The surface this nanobody covers on its target, a TetR family transcriptional regulator from Actinomycetes, is mostly helical, with a little loop, and mixes hydrophobic side chains with polar and charged ones. None of these binders was made or assayed: every structure and binding effect is a prediction.

Target sequence: MSAVGPSTKRYPKGEAKRQEILSAALTVLERDGEAGASMRVIAKEAGISLAGLMHYFPTRDVLLTEIQRDADAKVEELYGNSIAEIDPGELLAQAMLDKARKPGSGTVYLSLAAAAAVDPAHPAGVYLRDRYEKIRALIADYVRNRQADARVPAHVDPDFVATALIAAADGIQIQWMSDPSIDMGAHMRRVWERLLT

Starting nanobody: QVQLQESGGGLVQAGGSLRLSCAASGYTFRLRAMGWYRQAPGKEREFVAAIKSSGSTKYADSVKGRFTISRDNAKNTVYLQMNSLKPEDTAVYYCAAASLFSSTSFAYWGQGTQVTVSS

The two are predicted to dock like this:
């Protein structure tokens, strides 16, 4: 007996449907933008009823939170521990430039961050706090490693650099959304360079 | 800013071979999936081959066994070795680079190189 076809990801039955819905939601976000990505439009794209969609994701805020969680999980799958060895300033600069070329789904993170900031009950609140903590730790560890091999001055505060870099990435993206002439990559690299001196 | 430039296209007889190269710029080359697509006159652009940052490869059924994609991260270059060429392989071949954090969403494209296979 020859081996059965190409490898595919196997999910438990309910997880497979969840992934189909997340994929449909991303298609709608890329096609219609966040304003056009209603629960009804997403359910239609996924080929299910609105009630069927709400069984998996009771609210739009929950669905968007899970889109961000799923995106982060895919980055972990793709890069694992090797992401910690990559220059975070350059990685962020390039990621922002990639989003500029395909902006449709790129606003979910920022819209969740803003919503969670003003609504303590928002489903993304705990997730985003923990996400920020993880990213700050990765950046700060990178800086400490470069201090240990004398490539970054010992007086630089790694935790401050981490906080400031993330703040700059968020703030530059917000400004770019209303003024696409802003060169996000150049600004990001300049901030990174200045933070390390 | 990822920039891609293909080379190595040309005229070749059926049954022959060509090797395409794609020179890429940018710090993040080794992190990106790279691919080759082709477009024949009057047809839509179609997938040919892709190689992930891990080195894992995928091929369209029409080229499997004849074409080999590879990458050299030290030279920021991706290659397409094309063997046993057929007239239906005639097309403009495009190099593509994926967005970071994707293995399938190709955001950057080269200008293309013409491959012509005569019978």
């Amino acid at each position: 007996m020859s081996a059965v076809g190409p490898s595919t990801k196997r999910y438990p039955k309910g997880e497979a449907k969840r992934q189909e819905i997340l994929s449909a939601a991303l298609t709608v976000l890329e096609r219609d933008g966040e304003a056009g990505a209603s629960m009804r439009v997403i359910a239609k794209e996924a080929g299910i009823s609105l009630a069927g969609l709400m069984h998996y994701f009771p609210t739009r805020d929950v669905l968007l939170t899970e889109i961000q969680r799923d995106a982060d999980a895919k980055v972990e799958e793709l890069y694992g521990n090797s992401i910690a060895e990559i220059d975070p300033g350059e990685l962020l600069a390039q990621a922002m430039l990639d989003k500029a070329r395909k902006p449709g789904s790129g606003t979910v993170y920022l819209s969740l961050a803003a919503a969670a900031a003003v609504d303590p009950a928002h489903p993304a609140g705990v997730y985003l706090r923990d996400r920020y903590e993880k990213i700050r730790a990765l950046i700060a560890d990178y800086v400490r490693n470069r201090q240990a091999d004398a490539r970054v001055p010992a007086h630089v505060d790694p935790d401050f650099v981490a906080t400031a870099l993330i703040a700059a990435a968020d703030g530059i993206q917000i400004q770019w959304m209303s003024d696409p002439s802003i060169d996000m990559g150049a600004h990001m690299r300049r901030v990174w360079e200045r933070l390390l001196t | 800013q990822v920039q891609l430039q293909e080379s190595g296209g040309g005229l070749v007889q059926a049954g022959g071979s060509l090797r395409l190269s794609c020179a890429a710029s940018g710090y993040t080359f080794r992190l990106r999936a790279m691919g080759w697509y082709r477009q024949a006159p009057g047809k839509e652009r179609e997938f040919v081959a892709a190689i992930k940052s891990s080195g894992s490869t995928k091929y369209a059924d029409s080229v499997k066994g004849r074409f080999t994609i590879s990458r050299d991260n030290a030279k920021n270059t991706v290659y397409l070795q094309m063997n046993s060429l057929k007239p239906e392989d005639t097309a403009v071949y495009y190099c593509a680079a994926a967005s970071l954090f994707s293995s399938t969403s190709f955001a950057y494209w080269g200008q293309g190189t013409q491959v012509t296979v005569s019978s």

Residues are numbered sequentially along each chain, not by an antibody scheme. The binder engages through CDR1 and CDR3, and each round makes one mutation in the running best, which changes only when a variant outranks it.

Round 1 tries L100H in CDR3, where leucine rests against the target's Gln94 and Ala95 and hydrogen-bonds through its backbone to Asp98. The variant ranks lower than the start. It cannot be placed reliably, perhaps because a polar ring suits this small nonpolar patch poorly.

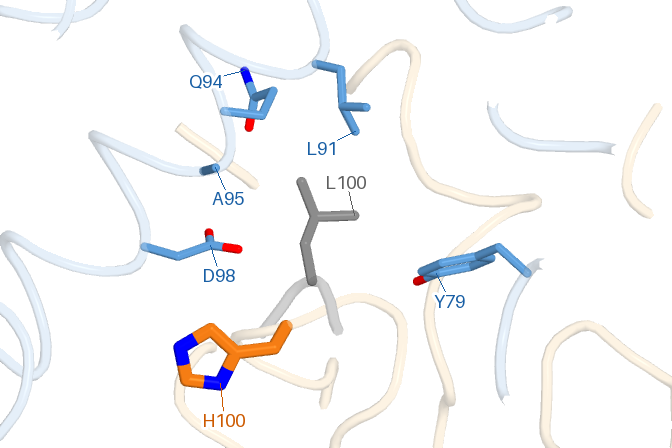
L100H overlaid on the earlier pose, with the old side chain gray, the new one orange and target residues, including Gln94 and Ala95, blue. In every panel, a dashed line is a polar contact in that particular model; some don't hold up in repeat predictions, and the text doesn't count them.

Round 2 makes A107Y in CDR3, where alanine offers only a backbone hydrogen bond to the target's Arg101. It ranks far better and becomes the running best. Tyrosine keeps that bond and lies against target Asp98, Arg101 and Lys102, so the gain probably comes from covering surface beyond alanine's reach. Other contacts rearrange too: binder Phe101 trades packing against target Tyr79 for Ala95 and Asp98.

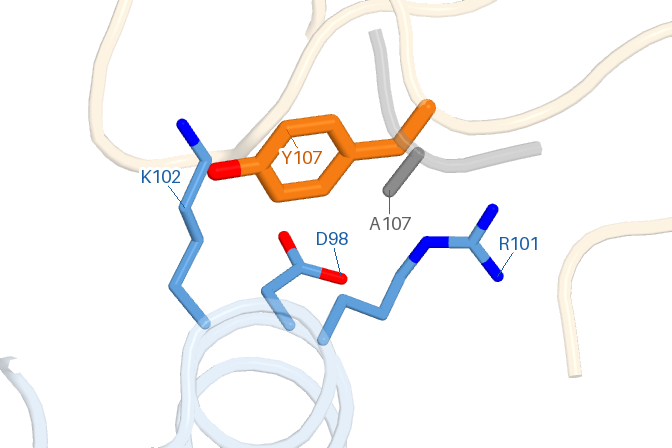
A107Y beside target Asp98, Arg101 and Lys102.

Round 3 tests L31W in CDR1, replacing a leucine that touches the target's Tyr79 and Ile86. The calculation disfavors it. The binder adopts a different pose, with tryptophan against target Ile83, Ala84, Leu138 and Asp141, suggesting that the ring is too bulky for the original site.

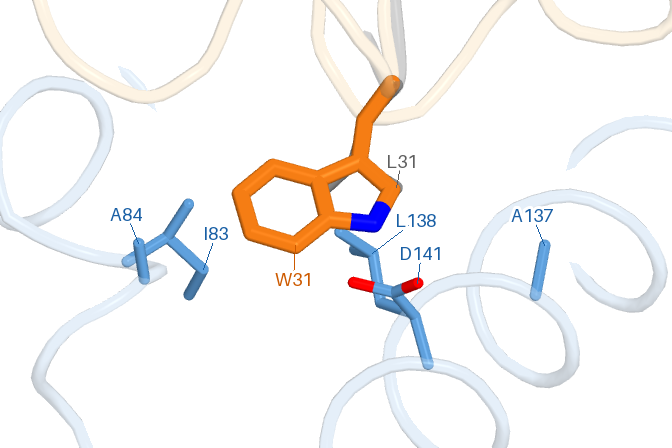
L31W near target Ile83, Leu138 and Asp141, with the old binder overlaid on the new pose.

In round 4, Y108M replaces a CDR3 tyrosine that hydrogen-bonds to the target's Asp98 and leans on both it and Arg101. The result ranks far worse. No dependable pose emerges, possibly because methionine supplies neither the hydroxyl nor the flat ring.

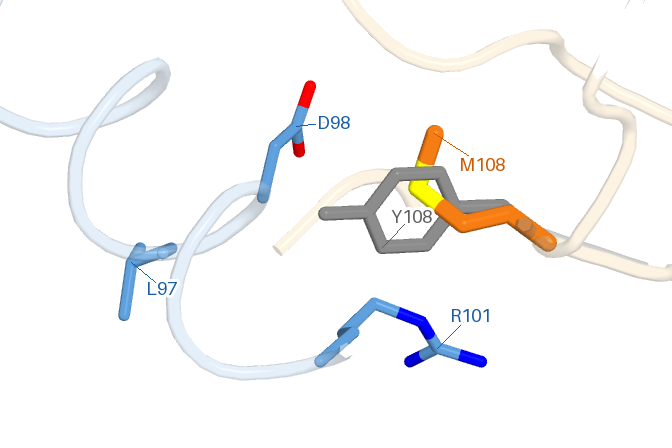
Y108M overlaid on the earlier pose, near target Asp98 and Arg101.

Round 5, Y27F, removes the hydroxyl from a CDR1 tyrosine lying against the target's Glu90. The ranking is essentially unchanged, and tyrosine stays. In a shifted pose, phenylalanine only grazes target Gln94 and Leu97, while binder Thr28 gains hydrogen bonds to Glu90 and Gln94 that may offset lost packing.

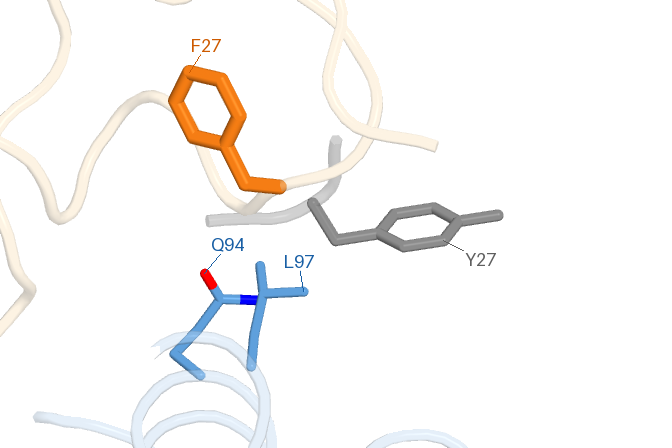
Y27F near target Gln94 and Leu97, with the old binder overlaid on the new pose.

Round 6 tries L100I. Leucine here contacts the target's Gln94 and Ala95, with backbone hydrogen bonds to Tyr79 and Asp98. The variant ranks worse. Isoleucine retains both bonds and Ala95 but loses Gln94, so branching nearer the backbone seems to fit less well.

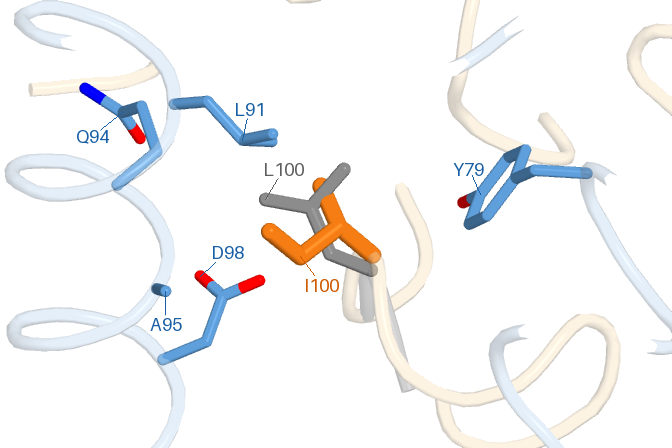
L100I among target Tyr79, Gln94, Ala95 and Asp98.

Round 7 makes L31V, shortening the side chain that meets the target's Tyr79 and Ile86. It ranks lower. The pose shifts and valine holds no lasting contact, probably because it cannot reach far enough.

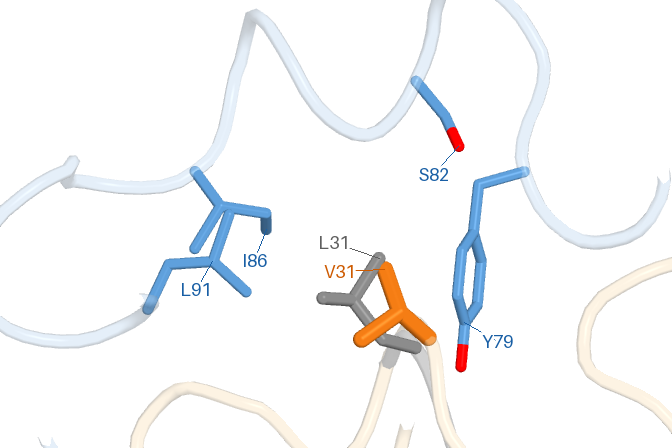
L31V with target Tyr79, Ser82 and Ile86.

Round 8 tests R32Q in CDR1, where arginine hydrogen-bonds to the target's Gln94 and forms a salt bridge with Asp98. The calculation strongly disfavors it. The binder's placement becomes uncertain, a likely cost of losing the charge pair to a shorter, neutral residue.

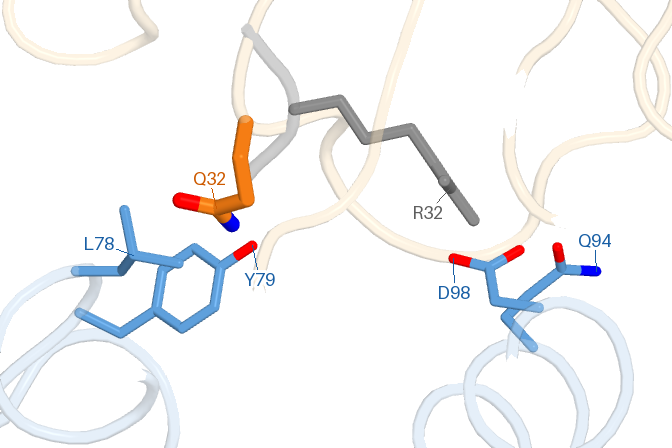
R32Q overlaid on the earlier pose, near target Gln94 and Asp98.

In round 9, R30K changes a CDR1 arginine that pairs with the target's Glu85 and touches Ile86. It ranks higher and joins Tyr107 in the running best. Lysine keeps the Ile86 contact but lacks the salt bridge in this model, so the contacts do not explain the gain.

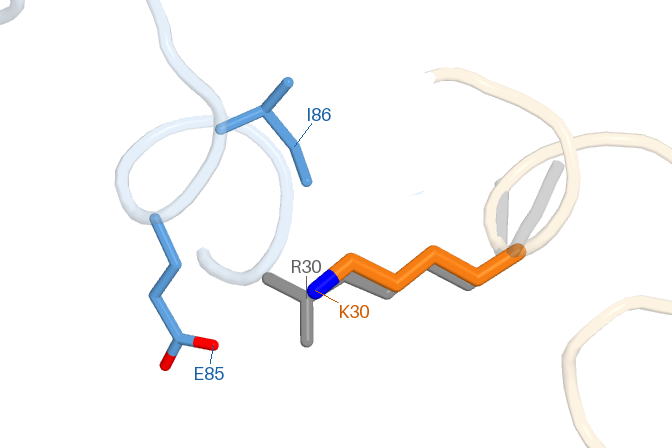
R30K beside target Glu85 and Ile86.

Round 10 tries Y108D, at the tyrosine that hydrogen-bonds to the target's Asp98 and also contacts Arg101. It ranks worse. Aspartate forms a salt bridge with Arg101, but the pose shifts, and binder Leu31 and Leu100 lose contacts with target Tyr79. The new charge pair apparently cannot replace what tyrosine provides.

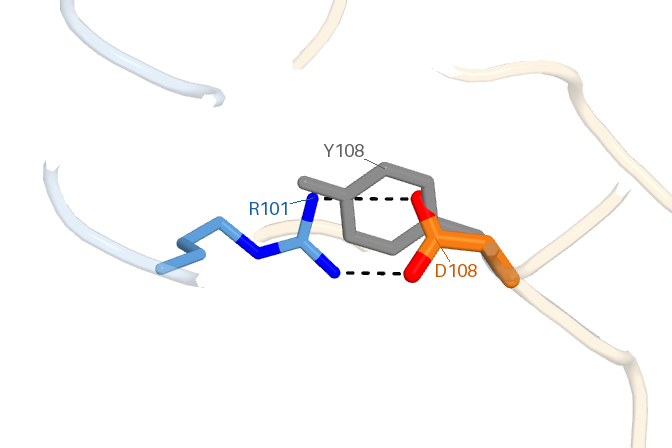
Y108D near target Arg101, with the old binder overlaid on the new pose.

Round 11 makes S99R in CDR3, where serine just brushes the target's Tyr79 and Asp98. The mutation is disfavored by the calculation. The binder sits differently, with arginine against target Ala73 and Glu76 and paired with Glu77. The original pose may lack room for so long a side chain.

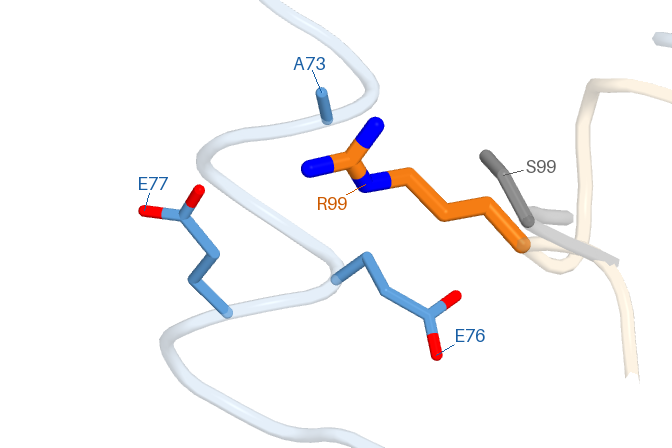
S99R near target Ala73, Glu76 and Glu77, with the old binder overlaid on the new pose.

Round 12, L31K, puts a charge where leucine meets the target's Tyr79 and Ile86. It ranks far lower. No reliable pose is found, plausibly because burying a charge against hydrophobic residues is costly.

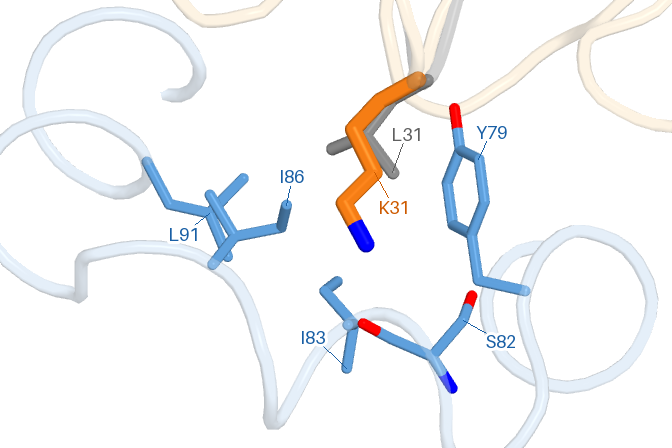
L31K overlaid on the earlier pose, near target Tyr79 and Ile86.

Round 13 tests S103R, at a CDR3 serine in faint contact with the target's Leu78. The variant ranks far worse. Arginine does settle against Leu78, and that added contact leaves the drop unexplained, although a charge beside leucine may be unwelcome.

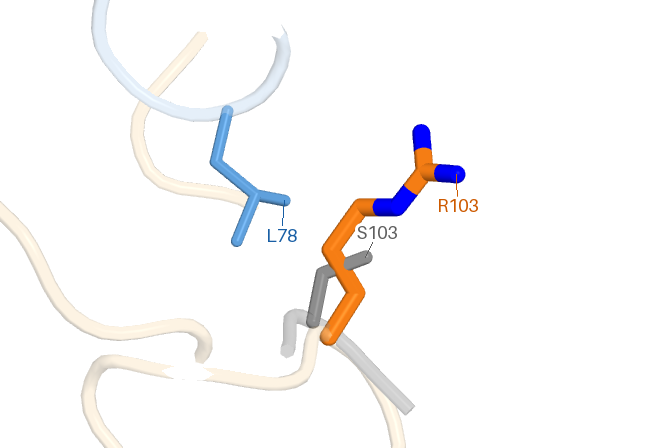
S103R beside target Leu78.

In round 14, Y107Q replaces the ring lying across the target's Asp98, Arg101 and Lys102. It ranks lower. Glutamine keeps the backbone bond to Arg101 and adds a hydrogen bond to Asp98's backbone, while binder Ser105 gains one to Lys102. These bonds seem to be worth less than the ring's packing.

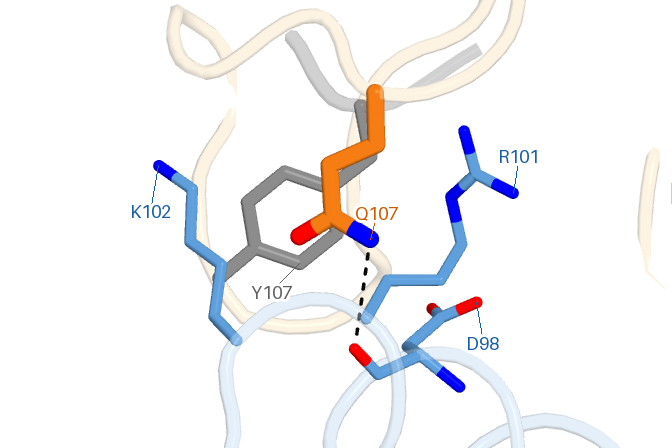
Y107Q with target Asp98, Arg101 and Lys102.

Round 15 tries Y107S, exchanging that same ring and its broad contact for a small polar group. The calculation strongly disfavors it. Serine keeps only the backbone bond to target Arg101, and several neighboring contacts revert to their starting pattern. This echo of alanine supports the idea that side-chain packing is what counts here.

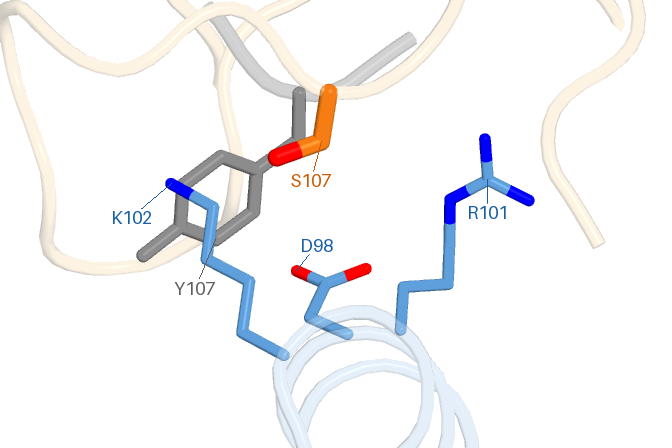
Y107S with target Asp98, Arg101 and Lys102.

Round 16 makes S105D in CDR3, where serine has no persistent contact with the target. It ranks better and is kept. Aspartate forms a salt bridge with target Lys102, probably helping because it adds a charge pair without giving up an existing contact.

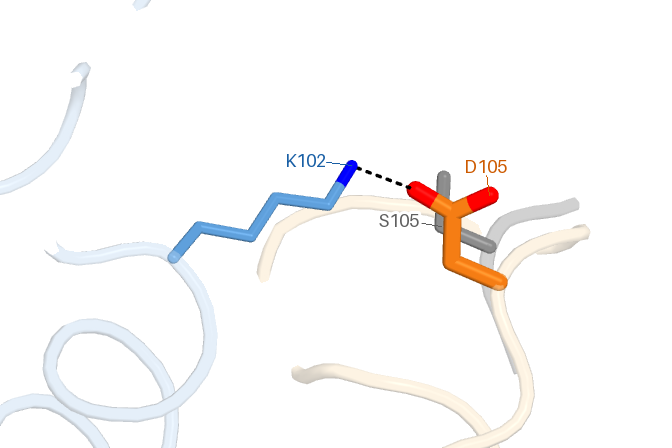
S105D beside target Lys102.

The best design overall carries R30K, S105D and A107Y. It ranks far above the start, and its interface is predicted with confidence.

Final nanobody: QVQLQESGGGLVQAGGSLRLSCAASGYTFKLRAMGWYRQAPGKEREFVAAIKSSGSTKYADSVKGRFTISRDNAKNTVYLQMNSLKPEDTAVYYCAAASLFSSTDFYYWGQGTQVTVSS

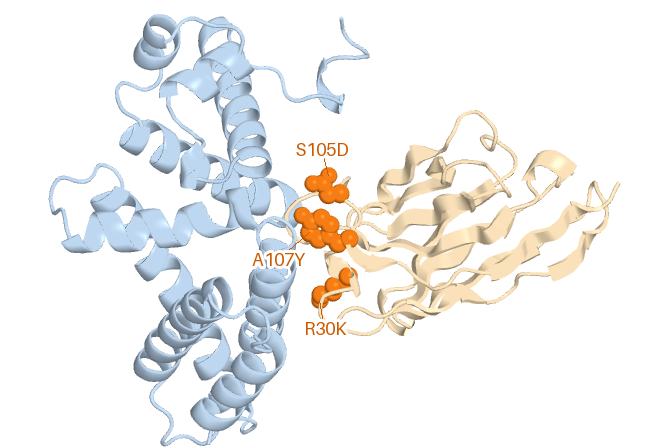
The whole final complex, with the target pale blue, the binder pale orange and the side chains changed by R30K, S105D and A107Y as orange spheres.

The predictions favor a binder organized around the target's Asp98. Binder Arg32 supplies its opposite charge, Tyr108 a ring and a hydrogen bond, and Leu100 a backbone bond plus a fit against target Gln94 and Ala95. Binder Phe101 adds packing nearby, though it is never varied. At binder position 107, tyrosine's broad ring outranks glutamine, serine and alanine, while position 31 prefers a medium-sized hydrophobic leucine against target Tyr79 and Ile86.

Around that center, the calculation favors an acidic residue at binder position 105, facing target Lys102, and lysine at 30, which does pair with target Glu85 in the final model. Binder position 27 accepts tyrosine or phenylalanine. The predictions argue against resizing or charging the binder's Leu31, reshaping Leu100, neutralizing Arg32, removing the rings at 107 and 108, or putting arginine in place of the small serines at 99 and 103, even where the replacement makes new contacts.